The starting design was an 82-residue helical minibinder, modelled against the Secretion system C-terminal sorting domain-containing protein of an Ignavibacteriota bacterium.

Target: MGKTMEEILPTEFQLKQNYPNPFKERTTIKFCVRDKARIGVEVFDSGRNKVETLVKEIKEAGTYKVEFNAKELANGIYFYRLQAGDFIETKKMVLLR

Starting binder: SREEKKRRFREESEKFKAFLARLKKEAPGLSKEEIAERFRKEQEELQSRVEPLLVDEEDKEEYDKNQDEGIALLLKLVKEKQ

Modelled complex:
Amino acid sequence: MGKTMEEILPTEFQLKQNYPNPFKERTTIKFCVRDKARIGVEVFDSGRNKVETLVKEIKEAGTYKVEFNAKELANGIYFYRLQAGDFIETKKMVLLR
Amino acid sequence: SREEKKRRFREESEKFKAFLARLKKEAPGLSKEEIAERFRKEQEELQSRVEPLLVDEEDKEEYDKNQDEGIALLLKLVKEKQ
């Protein structure tokens, strides 16, 4: 029987910079959930049009990763936003083929 | 300590600004792909060194500002390679 691993829980809500950045096709967005909340992670283009919803669900405290796939999108700046109750953070990512 | 982390964050901020200055200076001799790859490598190294240092909102905001400036420079340099 293996030893039970103790998880390290985040002490704050946090949106982290995507990696890789710039990216050619796929990039990973990491975020931290301090306590149980309804989580939204959305991607927007430079014209403020929503491109994709990556997360829309209730999540327990923890650290999460989601992958964004650019597919046929044009090169440029995109925005991704974490919303968790009153916490809102937006960061930029660069698609560059 | 908290103060040591803040001091080290300021050092990392200066290193990133120096990186951007070098990239701008060297860009005329680089391809679009080389510019992007140098930026990507710096981002990976910067994130690993800086994330443990971000202990208050002021430094997190400054980090985000530095990233925005870097992204703006990257796109400008790549556009100039048209």
């Amino acid at each position: 029987m293996g030893k039970t691993m103790e998880e390290i829980l985040p002490t704050e809500f946090q949106l982290k910079q995507n990696y890789p950045n710039p990216f050619k096709e796929r990039t990973t967005i990491k975020f931290c959930v301090r306590d149980k909340a309804r989580i939204g992670v959305e991607v927007f283009d430079s014209g403020r049009n929503k491109v994709e919803t990556l997360v829309k669900e209730i999540k327990e405290a923890g650290t999460y990763k989601v992958e964004f796939n650019a597919k046929e999108l044009a090169n440029g700046i995109y925005f991704y936003r974490l919303q968790a109750g009153d916490f809102i953070e937006t960061k930029k990512m660069v698609l560059l083929r | 300590s908290r103060e040591e982390k803040k001091r080290r964050f300021r050092e990392e901020s200066e290193k990133f600004k120096a990186f951007l200055a070098r990239l701008k200076k060297e860009a005329p001799g680089l391809s679009k792909e080389e510019i992007a790859e140098r930026f990507r490598k710096e981002q990976e190294e910067l994130q690993s060194r800086v994330e443990p240092l971000l202990v208050d909102e002021e430094d997190k905001e400054e980090y985000d500002k530095n990233q925005d400036e870097g992204i703006a420079l990257l796109l400008k340099l790549v556009k100039e390679k048209q």

The binder's second helix lay along a target loop, with F39 against the target's P22, R40 against its Y19 and P20, and E51 beside its K16. The third helix set I71, L74, L75 and V78 on a nonpolar patch formed by target residues P22, I77, V94 and L96. On the same helix, K60 and D64 made salt bridges to the target's E12 and K91.

Every structure and every change in binding described here was computed, and none was checked by measurement. Each variant was built from the incumbent, the best design up to that point, and compared with it.

## Variant 1: K60->D

The K60->D variant lost to the incumbent on predicted affinity. The lysine had paired with the target's E12, whereas aspartate found no lasting partner. A short, negative side chain probably suited this acidic neighbour poorly. The binder's E44 also lost its hydrogen bond to target Y19.

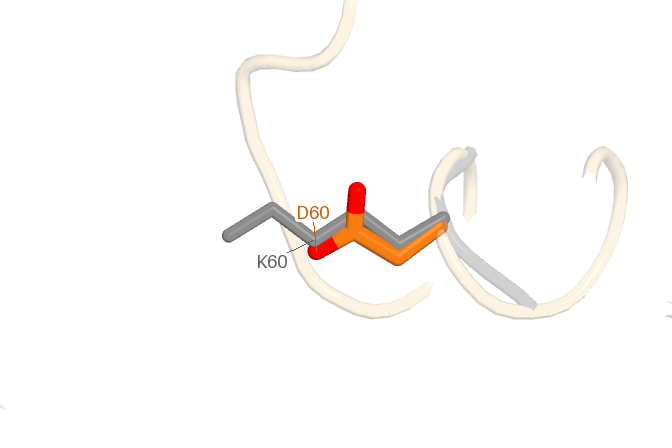
K60->D, with the old binder overlaid on the new pose and no target residue near enough to draw; close-ups show old side chains in gray, new ones in orange and target residues in blue. Each close-up shows one of several predicted models, with close polar atoms joined by dashes; the text counts only contacts that most of the models share.

## Variant 2: E51->D

With E51->D built in, the binder was predicted to be a far looser partner. Glutamate had rested against the target's K16, but the variant could not be placed reliably. Aspartate keeps the charge and is one methylene shorter, so reach may have mattered.

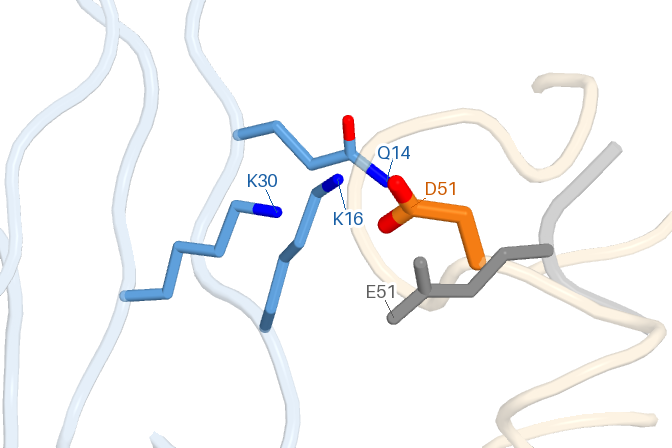
E51->D, overlaid on the earlier pose, with target Q14, K16 and K30.

## Variant 3: R40->F

Against the incumbent, R40->F lost heavily on predicted binding. Arginine had hydrogen-bonded to the target's Y19 and leaned on its P20. Phenylalanine gave no trustworthy pose, perhaps because a rigid ring can neither bend along the loop nor supply that bond.

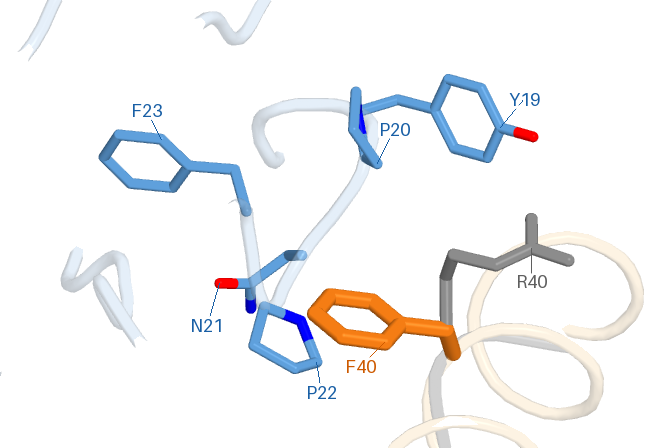
R40->F, overlaid on the earlier pose, with the target loop from Y19 to F23.

## Variant 4: F39->S

Modelled binding with F39->S worsened. The ring had lain against the target's P22, while serine only grazed N21 and P22 there. Aromatic faces pack well on proline, and a small polar residue presumably left it poorly covered.

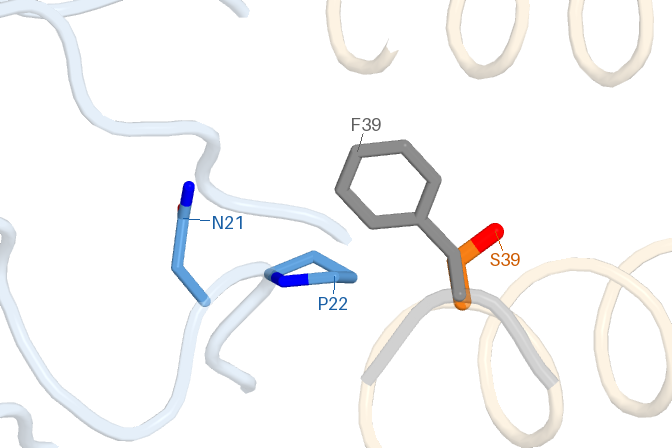
F39->S beside target N21 and P22.

## Variant 5: E44->T, Q47->V, K60->Y and V78->M

Together, E44->T, Q47->V, K60->Y and V78->M were expected to weaken the complex. T44 still touched target Y19 but lacked glutamate's hydrogen bond. V47 gave up the bond to the target's Q17 backbone, and Y60 lost the salt bridge to its E12. M78 stayed on target L96. New contacts from the binder's R40 and Q43 apparently did not compensate, though no single swap could be blamed.

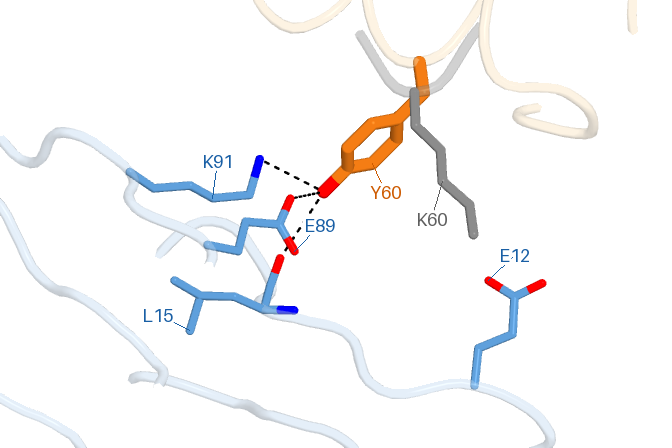
K60->Y among target E12, L15, E89 and K91.

## Variant 6: D64->H

The predicted grip of the D64->H variant neither tightened nor loosened. Aspartate had been attracted to the target's K91 while sitting close to its like-charged E89. Histidine simply lay against K91, so the lost attraction and lost repulsion may have cancelled.

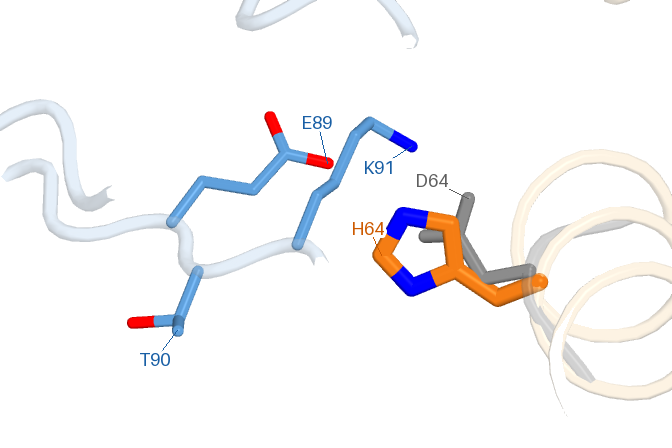
D64->H beside target E89, T90 and K91.

## Variant 7: A72->E

The A72->E variant won on predicted affinity and became the incumbent. Neither residue touched the target consistently, although the binder's L74 now reached target L96. The contacts did not explain how this swap helped.

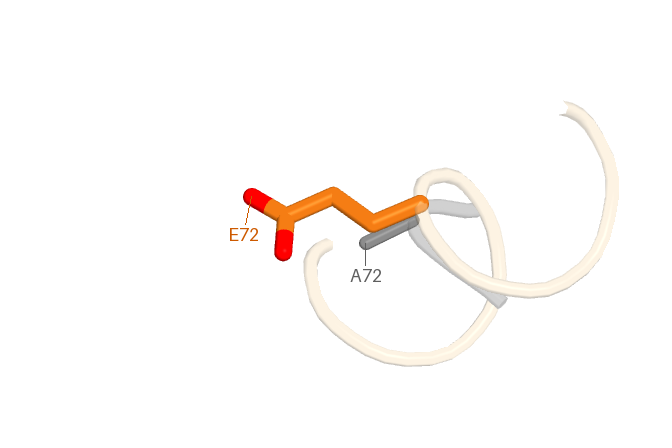
A72->E, with no target residue near enough to draw.

## Variant 8: R40->Q, E51->Y, N66->E and E72->A

Given R40->Q, E51->Y, N66->E and E72->A, the binder made a looser partner in the prediction. Q40 kept the contact with target P20, added N21 and hydrogen-bonded to the P22 backbone. Y51 stayed on target K16 and bonded to the Q17 backbone. Positions 66 and 72 had no stable contacts before or after. Undoing A72->E may have outweighed the new bonds, but the swaps could not be separated.

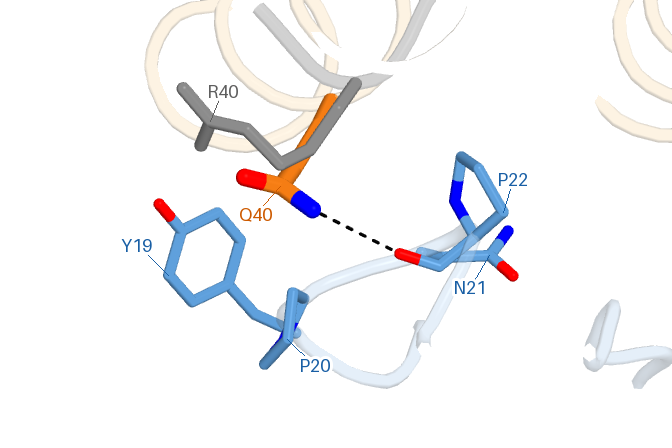
R40->Q against target Y19, P20, N21 and P22.

## Variant 9: L74->R

By the computed comparison, L74->R lost on binding by a wide margin. Leucine had nestled against the target's P22 and L96, and no dependable pose emerged with arginine. Putting a large, charged group into this nonpolar patch was probably costly.

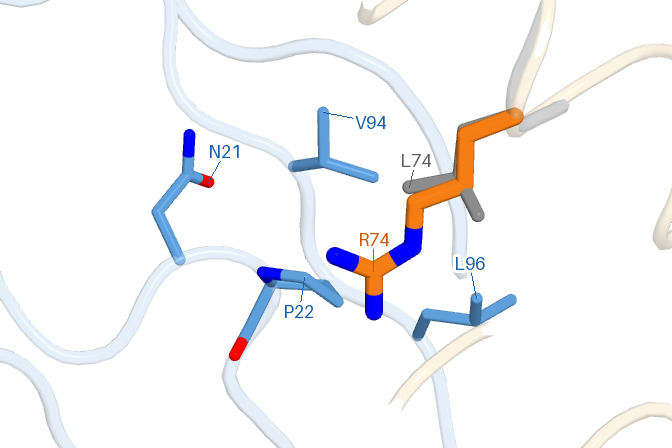
L74->R, overlaid on the earlier pose, with target N21, P22, V94 and L96.

## Variant 10: L75->M

Predicted binding with L75->M improved, and the swap joined E72 in the incumbent. Leucine had touched the target's I77 and V94. Methionine kept I77 and traded V94 for G76 and L96. Its unbranched, flexible chain may have followed this nonpolar surface more closely.

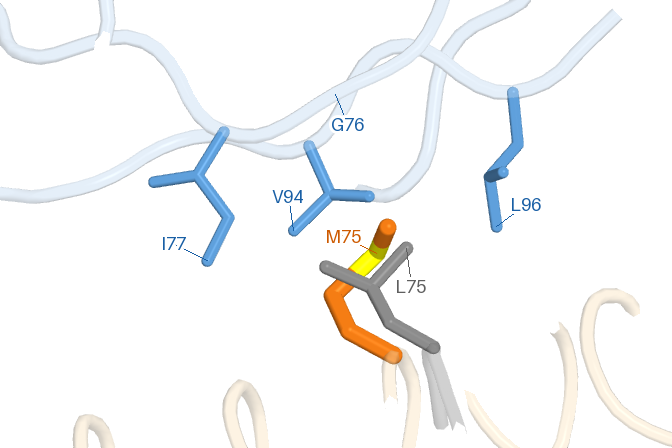
L75->M with target G76, I77, V94 and L96.

## Variant 11: V78->A

The V78->A swap was expected to leave the complex about as stable as before, and it was not kept. Alanine still met the target's L96, as valine had. The binder's M75 slipped off that leucine, while its E51 gained a salt bridge to target K16. A small side chain seemed sufficient at position 78.

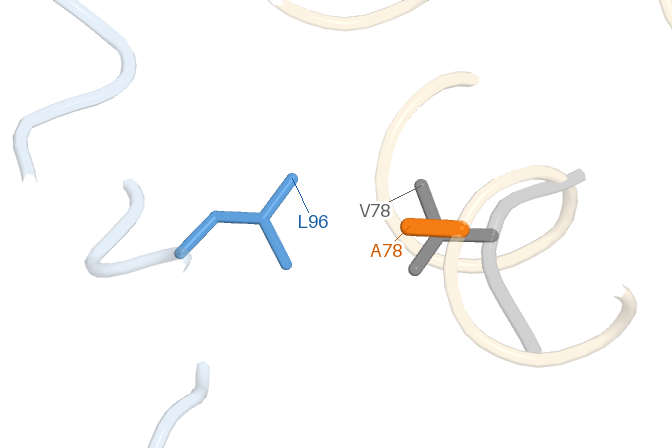
V78->A beside target L96.

## Variant 12: D64->A

The modelled grip of the D64->A variant was essentially unchanged. Alanine only brushed the target's K91, removing both the salt bridge and the repulsion from its E89. As with histidine, the result suggested that aspartate offered little net benefit between opposite charges.

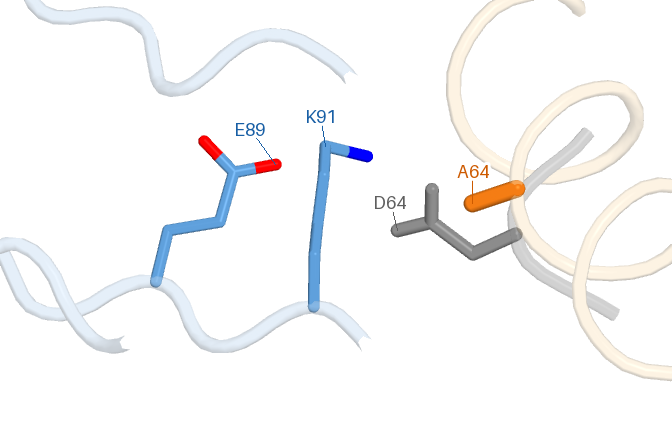
D64->A near target E89 and K91.

## Variant 13: A36->F, R40->Q, Q67->R and E72->S

The variant combining A36->F, R40->Q, Q67->R and E72->S fell far behind on predicted affinity. In the incumbent, R40 had rested on target P20, while A36 skimmed the target's P22 and L96, Q67 its Q17, and E72 its K92. The new pose was too uncertain to interpret. Crowding by phenylalanine was one possibility, but any of the swaps could have contributed.

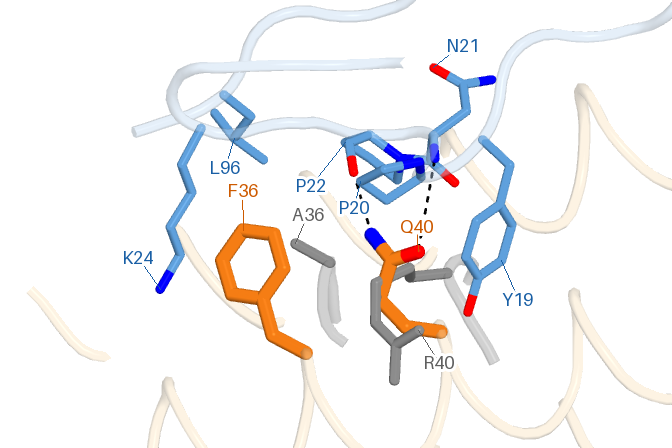
R40->Q and A36->F with target Y19, P20, N21, P22, K24 and L96.

## Variant 14: L74->F

Once L74->F was introduced, the target had a looser partner by prediction. The ring met the target's P22, V94 and L96, just as leucine had, but the neighbouring binder residue M75 lost L96. Taken with the arginine result, this suggested that the site needed a close fit as well as nonpolar character.

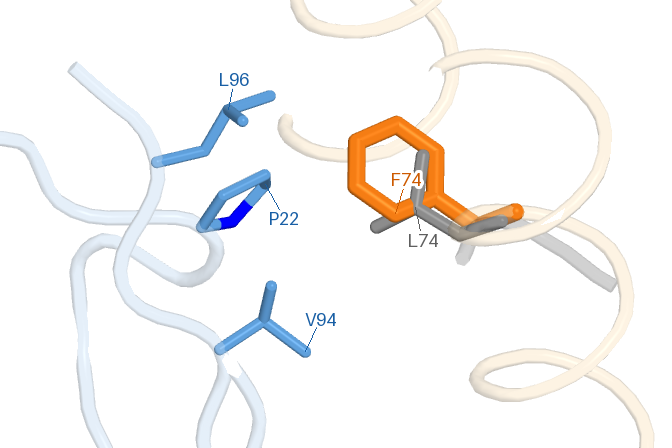
L74->F against target P22, V94 and L96.

## Variant 15: E33->D, Q47->N, I71->Q and E80->A

The combination of E33->D, Q47->N, I71->Q and E80->A won on predicted binding, and all four entered the incumbent. Q71 gave up isoleucine's contact with target I77, kept K92 and V94, and added hydrogen bonds to the backbone of K92 and M93. A glutamine amide can pair with an exposed strand edge, which made this a plausible source of the gain, although it was never tested alone.

N47 lost glutamine's bond to the target's N18 backbone and stayed only lightly against Q17 and N18, while the binder's Q67 settled onto Q17. Positions 33 and 80 made no sustained contact.

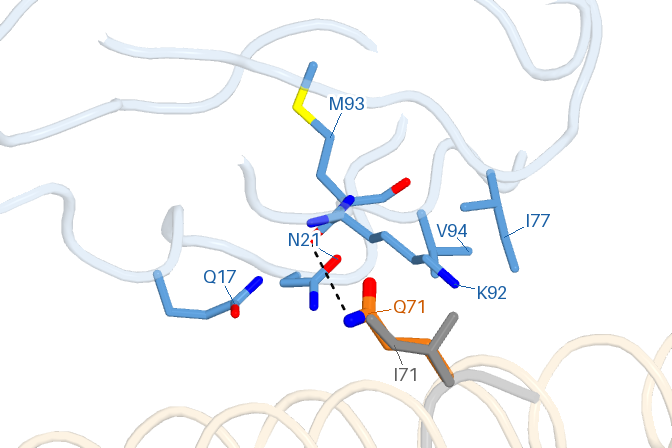
I71->Q with target Q17, N21, I77, K92, M93 and V94.

## Variant 16: Q43->S

Computed binding with Q43->S held level, so the incumbent stayed. Glutamine had only skirted the target's Q17 and N21, and serine had no regular partner, so there was probably little to lose. Nearby, the binder's R40 gained target N21 while its F39 lost target P22.

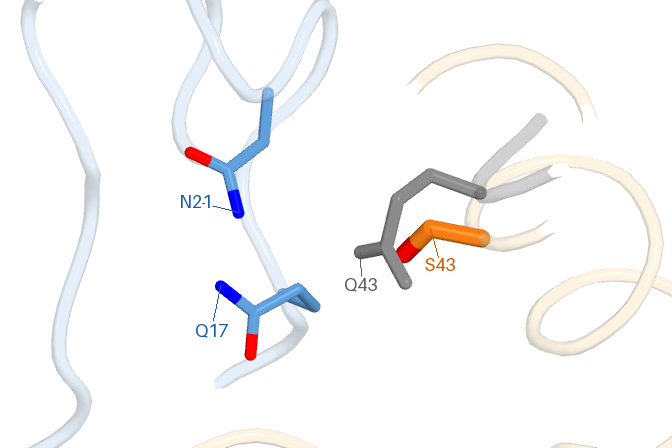
Q43->S near target Q17 and N21.

## Variant 17: Q67->S

The Q67->S swap was expected to weaken the complex greatly. Glutamine had lain against the target's Q17, and the serine variant had no convincing pose. Serine may have been too short to reach, though that contact alone hardly explained so large a drop.

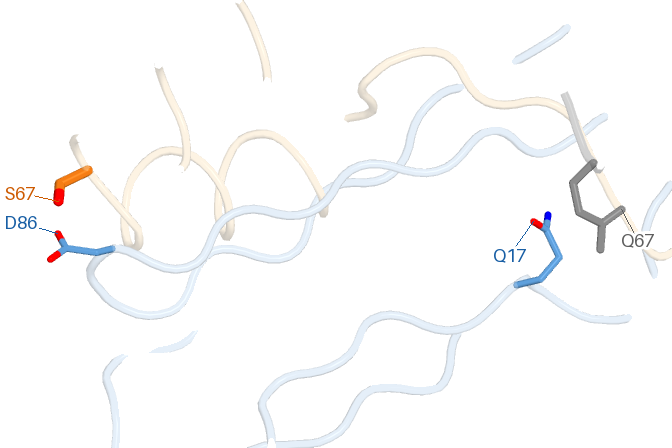
Q67->S, overlaid on the earlier pose, with target Q17 and D86.

## What this target wants

The best design was variant 15, carrying E33->D, Q47->N, I71->Q, A72->E, L75->M and E80->A. Its interface was modelled confidently, and its predicted binding was far better than at the start.

Final binder: SREEKKRRFREESEKFKAFLARLKKEAPGLSKDEIAERFRKEQEELNSRVEPLLVDEEDKEEYDKNQDEGQELLMKLVKAKQ

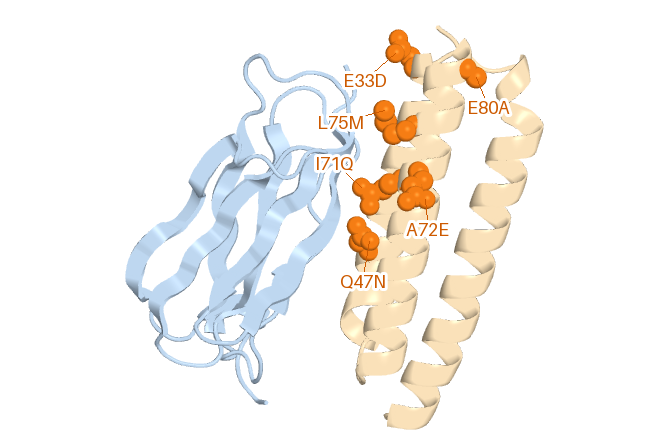
The final complex, with the target in pale blue, the binder in pale orange and the side chains changed from the start as orange spheres.

The predictions favored nonpolar cover for the target's P22, I77, V94 and L96, supplied by phenylalanine at binder position 39, leucine at 74 and methionine at 75. Alanine served as well as valine at 78. Beside this patch, glutamine at 71 bonded to the target's strand backbone, with the caveat that it arrived alongside other swaps.

Around the edges, they favored long polar side chains: R40 on target P20, E51 on target K16, K60 on target E12 and Q67 on target Q17. Glutamate was also preferred at 72, and in the final model it formed a salt bridge with target K92. Positions 43 and 64 tolerated the changes tried.

The predictions argued against shortening the side chain at 39, 51 or 67, an acid at 60, an aromatic ring at 40, and either arginine or phenylalanine at 74.